Designing a minibinder for a thioesterase domain-containing protein

How does a small protein grip a surface that is partly oily and partly charged? That is the problem at this site on a thioesterase domain-containing protein, where strands and loops place hydrophobic side chains among arginines and serines. Covering the oily groups tends to pay off, while taking water away from the polar ones has a cost.

The target sequence is: MSSAAQRQNYTFFHSLRVRWAEVDPQGIVFNGNYLTYLDVATTEYYRQLGMSYPADLLRGGGDLFAVKSTLEYRAPAHFDDWLDIGTRVARLGRSSLVFELGIWRDEQLLTVGELVYVYADANERQSQPLPDWLREKIRAFERQSPVESGTHAE

The starting binder, 89 residues long, is: SEEIEKLIRFINGVIDSIIEAIENGEEDSLMKFFAIIAAQDRLLDLLEELGIKADSLTYTLKGYTVKVYNDETIEIFDKKGNLLEKYPQ

A model of the two together, with the target as the first chain:
């Protein structure tokens, strides 16, 4: 079972109710809306870190740019479902940050997600290292520590 | 491993898109370089777990050579070895 599918790996969950506008005529959530759910969950994740998003990132001279989103739909969500969205940072590179996400209805896993971001100064057209304060907040927050690039195992 | 192969295929796909833009004289997307950087970070991590440590990885596609360094610079060379593009500029 993938790491993102394991509910116990997540420290943080954001919950929401599926609304009528989000479903197709059969009452099933339209696939595009899952990206919105994940985006909402990452924004709430930053809030849980005590971070002012995006202001704190901008003060560091950059911002996070989404470079890849991957979703795997395992079972549909329906109108009026109460969804729990587990959100964690699974990996920290030099400039990259990777979220893993899982969407549950009760104990049933519905969707697995991965969102890849790069911290970069768009004006200088240059990626740059993730701020140390951000790494520190994430390390302190996560029950399961992110995998970090350049870290040597002993 | 399966993840290493997937990352290499992804990076080659993005490189192919960059080369196509160069050959057509089209403006390229900064996001493509960011995508390579993020994928390479993971790839280097996986290689290090296997005991392989590299300062750069080199990709050859359609006669072009693309070097991606661990400091997140990227250099693109033509068939004659001339530097065509560098990120960041």
């Amino acid at each position: 079972m993938s790491s993102a599918a394991q509910r116990q790996n997540y420290t943080f969950f954001h919950s929401l109710r599926v609304r009528w506008a989000e479903v197709d005529p059969q009452g099933i959530v339209f696939n595009g809306n899952y990206l919105t759910y994940l985006d909402v969950a990452t924004t709430e994740y930053y809030r849980q870190l005590g971070m002012s998003y995006p202001a704190d990132l901008l003060r560091g001279g950059g911002d996070l740019f989404a470079v890849k989103s991957t979703l795997e739909y395992r079972a549909p969500a329906h109108f009026d479902d109460w969804l729990d969205i587990g959100t964690r940072v699974a990996r920290l590179g030099r400039s990259s940050l990777v979220f893993e996400l899982g969407i549950w209805r009760d104990e049933q896993l519905l969707t697995v997600g991965e969102l890849v971001y790069v911290y970069a100064d768009a004006n200088e057209r240059q990626s740059q290292p993730l701020p140390d304060w951000l790494r520190e907040k994430i390390r302190a927050f996560e029950r399961q520590s992110p995998v970090e690039s350049g870290t040597h195992a002993e | 491993s399966e993840e290493i192969e997937k990352l290499i295929r992804f990076i080659n796909g993005v490189i192919d898109s960059i080369i196509e833009a160069i050959e057509n004289g089209e403006e390229d997307s900064l996001m493509k370089f960011f995508a390579i950087i993020a994928a390479q970070d993971r790839l280097l991590d996986l290689l290090e777990e296997l005991g392989i440590k590299a300062d750069s990885l080199t990709y050859t596609l359609k006669g072009y050579t693309v070097k991606v360094y661990n400091d997140e610079t990227i250099e693109i060379f033509d068939k004659k070895g001339n530097l065509l593009e560098k990120y960041p500029q």

All structures and binding effects described here come from computation, not from experiment. At the start, the binder's second helix lies against the target's strands, with further contacts from its first helix and its third and fourth strands. Each candidate is built from the best design so far and compared with it.

What does E27T+D45N do? The binder's loop residue E27 has no lasting target contact, while D45, on the second helix, rests against target S149. The candidate ranks higher, and both replacements are kept. N45 still meets S149, T27 stays free, and binder D28 gains a salt bridge to target R125, though a few other contacts drop away. Removing a negative charge near target E148 may help.

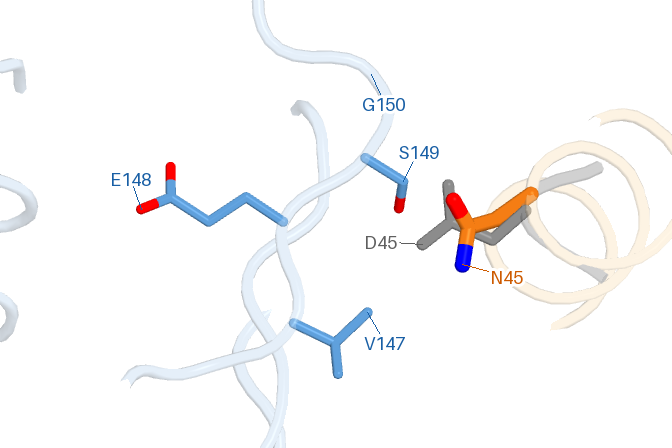
D45N beside target V147, E148, S149 and G150, with the old side chain gray, the new one orange and target residues blue. Dashes in these pictures mark polar contacts in a single prediction; the text goes by what most predictions agree on, which may be fewer bonds.

How does D28G+R42L+Y87H fare? Binder D28 pairs with target R125, R42 sits on the second helix against the like-charged target R91, and Y87, on the fourth strand, touches target Q126 and hydrogen-bonds to S127. This candidate ranks far lower. L42 meets target R91 and V98, but G28 loses the salt bridge and H87 only grazes R125. Those losses probably outweigh any relief from repulsion.

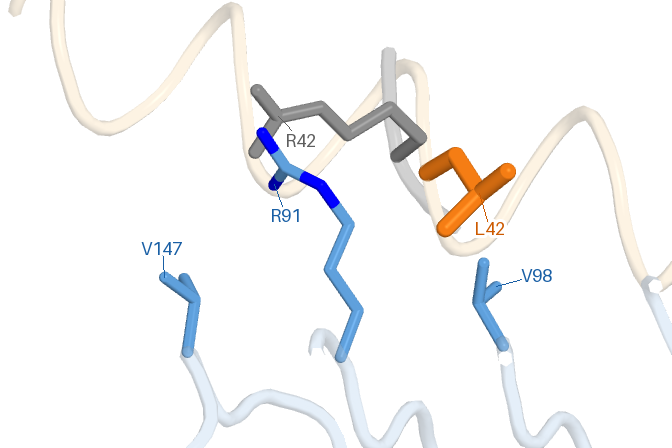
R42L with target R91, V98 and V147.

What happens when D28S+D41N+E72Q neutralizes three acids? D28 pairs with target R125, and D41, on the second helix, contacts target G93 and S149. E72, on the third strand, forms a salt bridge with target R94 and hydrogen-bonds to S95 and S127. The set is predicted to be very harmful. No reliable binding arrangement emerges, plausibly because target arginines lose their charge partners.

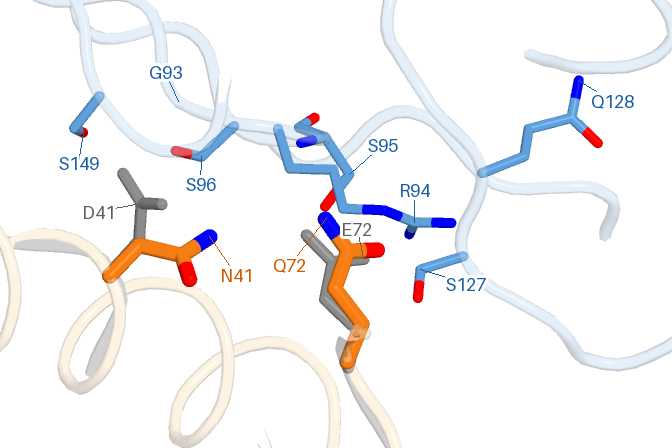
E72Q and D41N overlaid on the earlier design's pose, with target G93, R94, S95, S127 and S149.

Do the milder replacements I37T+D71E matter? Helix residue I37 only brushes target S95 and S127, and loop residue D71 skims target R94. The candidate underperforms badly in silico and cannot be placed on the target with confidence. Such faint contacts do not explain so large a drop.

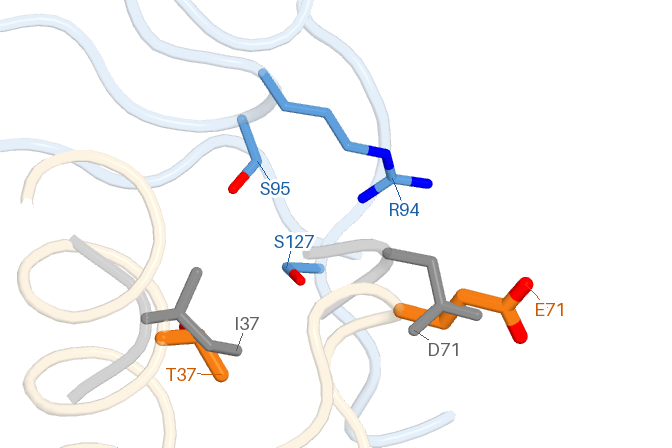
I37T and D71E with target R94, S95 and S127.

What about shortening two side chains with F34L+E72D? F34 reaches from the second helix onto target F65, V67, V118, A120 and S127, while E72 holds target R94, S95 and S127. The result ranks lower. L34 no longer reaches V67 or S127, and D72 keeps the salt bridge but loses the bond to the S95 backbone. Lost reach at either position could be responsible.

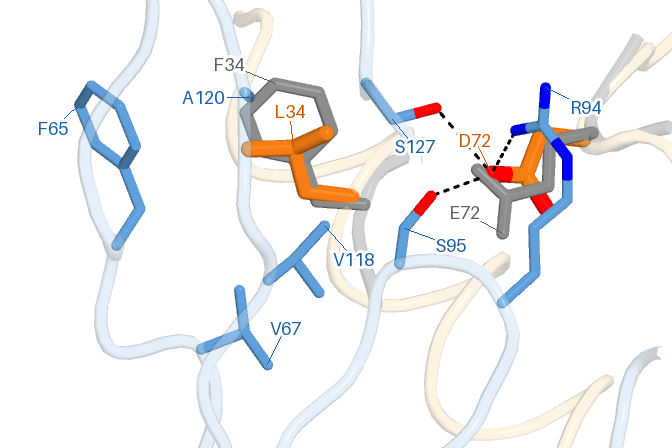
F34L and E72D with target F65, V67, R94, S95, V118, A120 and S127.

How does the interface take L30R+Y87Q? L30, on the second helix, leans on target R125, and Y87 lies along target Q126 and S127. This is expected to be a much weaker binder, and its placement is uncertain. An arginine beside R125 may be repelled, and glutamine lacks tyrosine's broad ring.

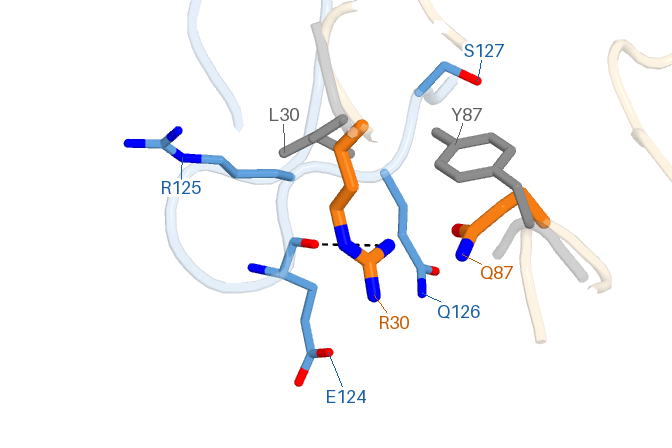
L30R and Y87Q with target E124, R125, Q126 and S127.

What comes of F34Y+R42Q+N45R, all on the second helix? F34 covers the target's hydrophobic patch, R42 abuts target R91, and N45 touches target S149. The candidate ranks far lower. Y34 loses target V67, Q42 stays against R91, and R45 adds target V147. A hydroxyl may be costly on the oily patch, although its effect is not isolated.

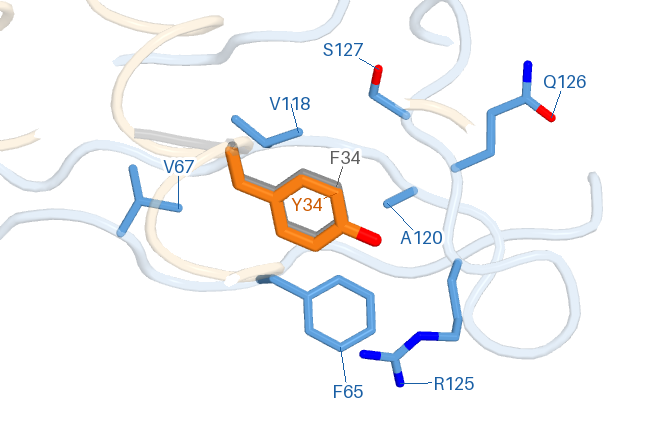
F34Y with target F65, V67, V118, A120 and S127.

Where does F10Y+F34L lead? F10, on the first helix, lies against target K68, and F34 occupies the hydrophobic patch. The pair outperforms the best design so far in silico and is carried forward. Y10 stays on K68, and L34 keeps target F65, V118, A120 and S127 while giving up V67. The contacts offer no clear reason for the gain, but it suggests that E72D was the liability when paired with F34L.

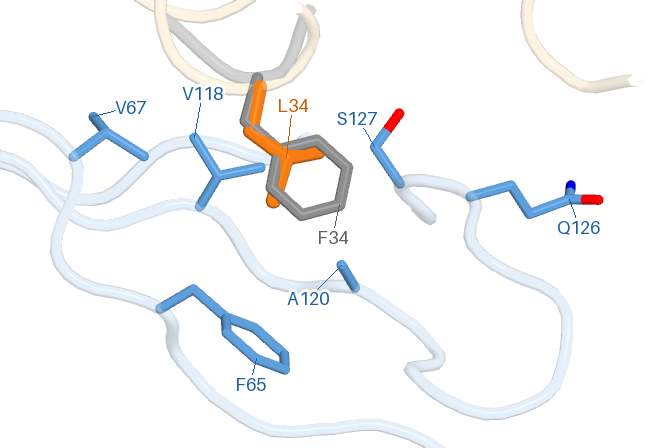
F34L with target F65, V67, V118, A120 and S127.

What if Y10R+A38D adds two charges? Y10 rests on target K68, while A38, on the second helix, lightly touches target V67, S96, V116 and V118. The change is predicted to be strongly harmful. R10 now puts a positive charge beside K68, and D38 presses on V116. Both repulsion and an acid stranded among valines are plausible costs.

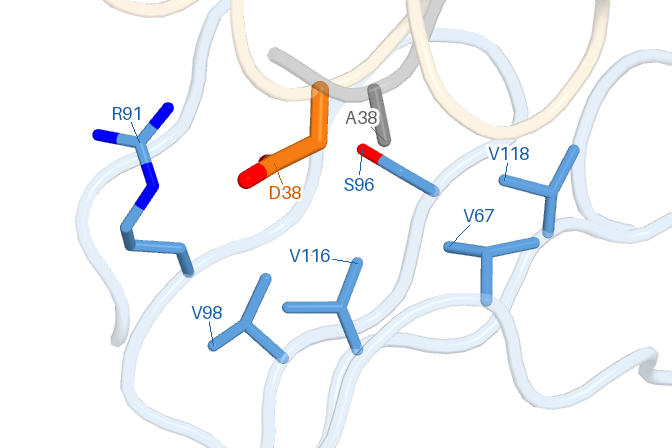
A38D with target V67, R91, S96, V98, V116 and V118.

How do two leucines, R42L+E72L, perform? R42 neighbors target R91, and E72 bonds to target R94, S95 and S127. The candidate underperforms by a wide margin in silico. Both leucines keep those neighbors, and L72 adds target Q128, but it can form neither a salt bridge nor side-chain hydrogen bonds. Simple contact seems a poor substitute for glutamate's polar network.

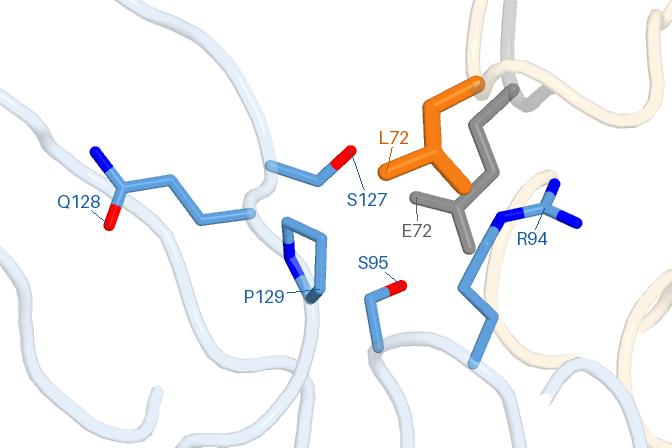
E72L with target R94, S95, S127, Q128 and P129.

What is the effect of L34E+D41S+Y87S? L34 sits on the hydrophobic patch, D41 hydrogen-bonds to target S149, and Y87 contacts target Q126 and the S127 backbone. The candidate ranks far lower, with no dependable model of the complex. Charging an oily contact and removing an aromatic ring could each contribute.

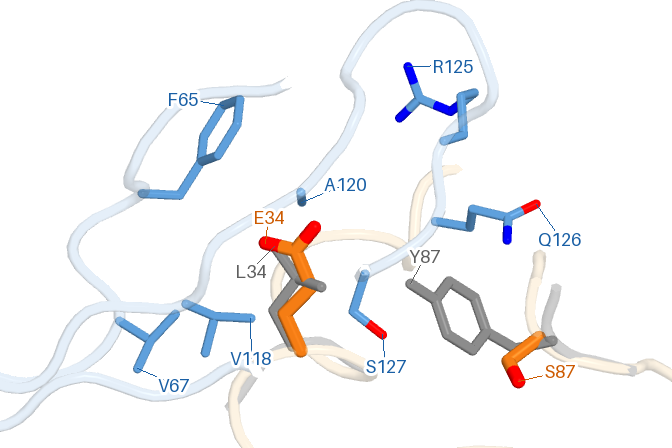
L34E and Y87S overlaid on the earlier design's pose, with target F65, V118, A120, Q126 and S127.

How does V14I+R42D+Y87W compare? V14, on the first helix, makes no consistent target contact, R42 faces target R91, and Y87 lies along target Q126 and S127. This is expected to be a stronger binder, and all three replacements are kept. D42 turns a like-charge encounter into a salt bridge with R91. W87 spreads over target R125, Q126 and S127 and hydrogen-bonds to the R125 backbone. Either could explain the gain, while I14 still has no regular target partner.

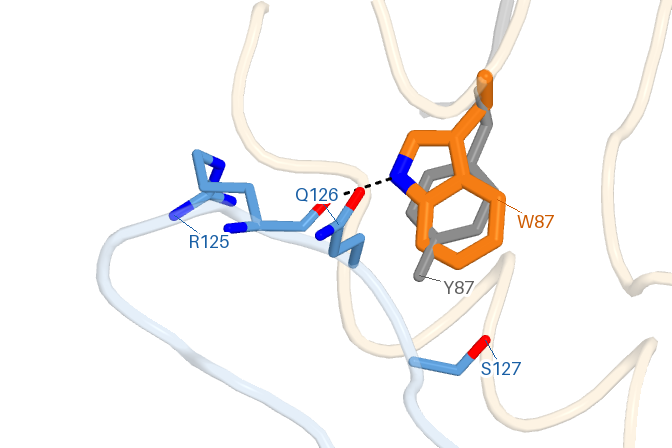
Y87W with target R125, Q126 and S127.

What happens when L34F+N45D restores two starting residues? L34 covers target F65, V118, A120 and S127, while N45 now only grazes target V147, E148 and S149. The candidate ranks much lower. F34 regains target V67, but binder M31 loses F65 and W87 stops leaning on target R125. The larger ring may disturb the fit, or D45, still in faint contact, may be repelled by E148.

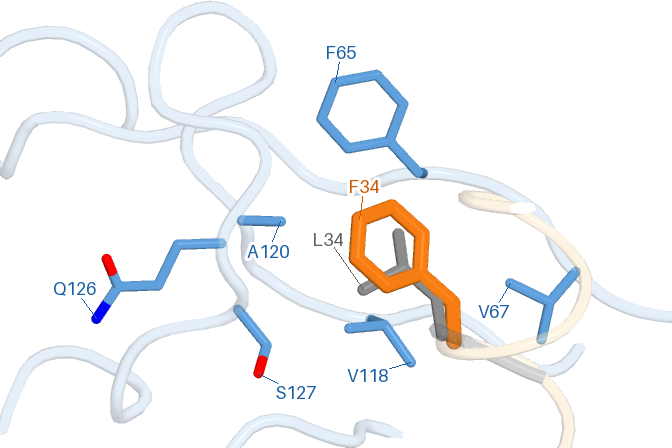
L34F with target F65, V67, V118, A120 and S127.

And what of N45D+W87H? N45 lies near target V147 through S149, and W87 spans target R125 through S127. Together the replacements are predicted to be very harmful. D45 hydrogen-bonds to S149, and H87 keeps the bond to the R125 backbone but loses tryptophan's packing. Ring area may therefore matter, though the acid at 45 is again a suspect.

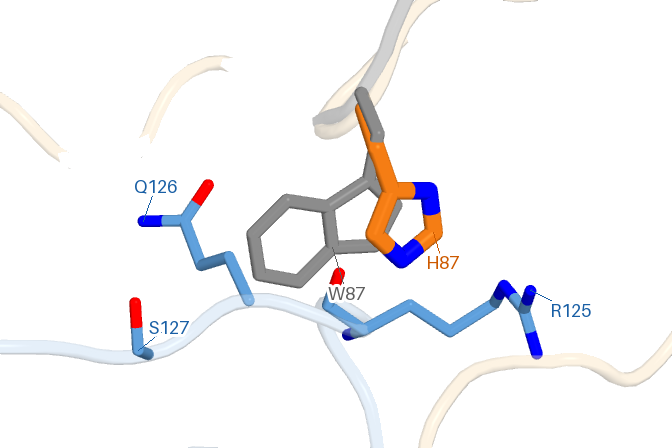
W87H with target R125, Q126 and S127.

What follows from D42L+W87Y? D42 pairs with target R91, and W87 covers target R125 through S127. The candidate underperforms severely in silico. The binder shifts, leaving L42 skimming target S96 and V116 and Y87 without a stable contact. New salt bridges from binder E3 and K6 to target R91 and E100, respectively, apparently cannot make up for the lost anchors.

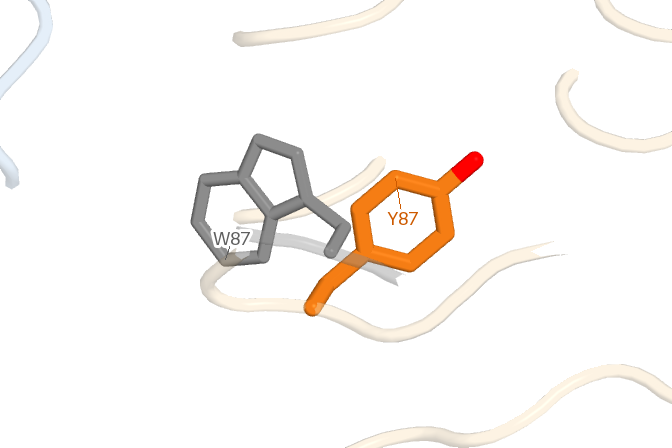
W87Y, with the old binder overlaid on the new pose.

How does I37V+D41N turn out? On the second helix, I37 brushes target S127 and D41 hydrogen-bonds to target S96. The candidate ranks lower. V37 makes only light contacts, whereas N41 keeps the S96 bond and adds others to the backbone of target R94, S95 and S96. Binder Y10, however, loses target K68. That loss, or the removal of negative charge near target arginines, may outweigh the added bonds.

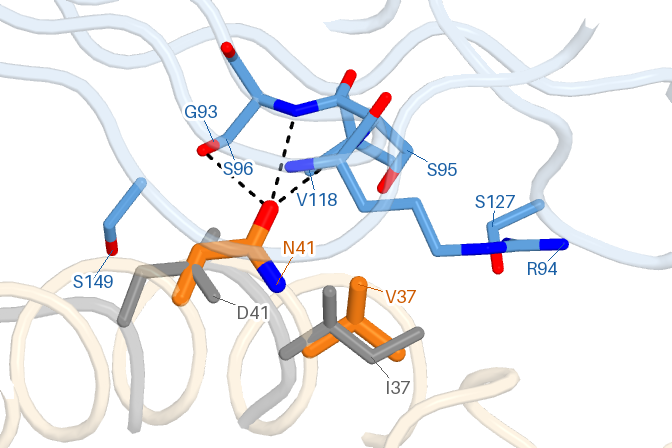
D41N and I37V with target G93, R94, S95, S96, V118 and S127.

The best design overall carries F10Y+V14I+E27T+F34L+R42D+D45N+Y87W. It ranks far higher than the start, and its interface is predicted with confidence.

Its sequence is: SEEIEKLIRYINGIIDSIIEAIENGETDSLMKFLAIIAAQDDLLNLLEELGIKADSLTYTLKGYTVKVYNDETIEIFDKKGNLLEKWPQ

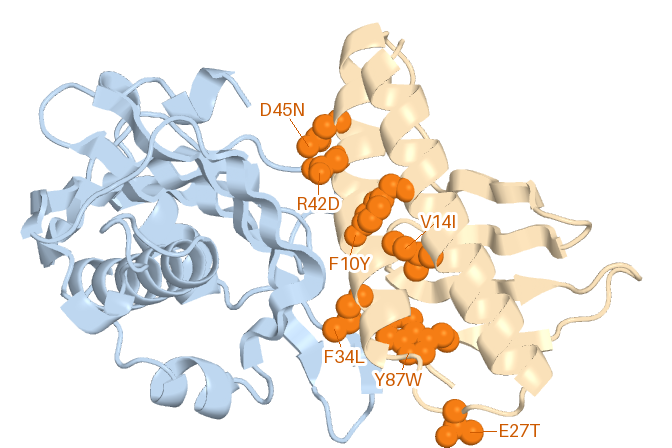
The whole final complex, with the target pale blue, the binder pale orange and side chains that differ from the start as orange spheres.

For this target, the predictions favor a hydrophobic center flanked by acids that face arginines. In the center, binder L34 covers target F65, V118 and A120, supported by M31 on F65. Around it, binder D28 pairs with target R125, D42 with target R91 and E72 with target R94, where glutamate's length also reaches the target S95 backbone. They also favor a large aromatic ring at binder position 87, with tryptophan spanning target R125 through S127 while binder L30 and P88 rest on the same stretch. Binder Y10 against target K68, D41 bonded to target S96 and a neutral N45 near target E148 complete the picture.

The predictions disfavor polar or charged groups on the hydrophobic patch, positive charges facing target K68, R91 or R125, removal of the interface acids, and smaller side chains at binder position 87. Because every candidate combines replacements, each of these preferences is an inference from the overall pattern.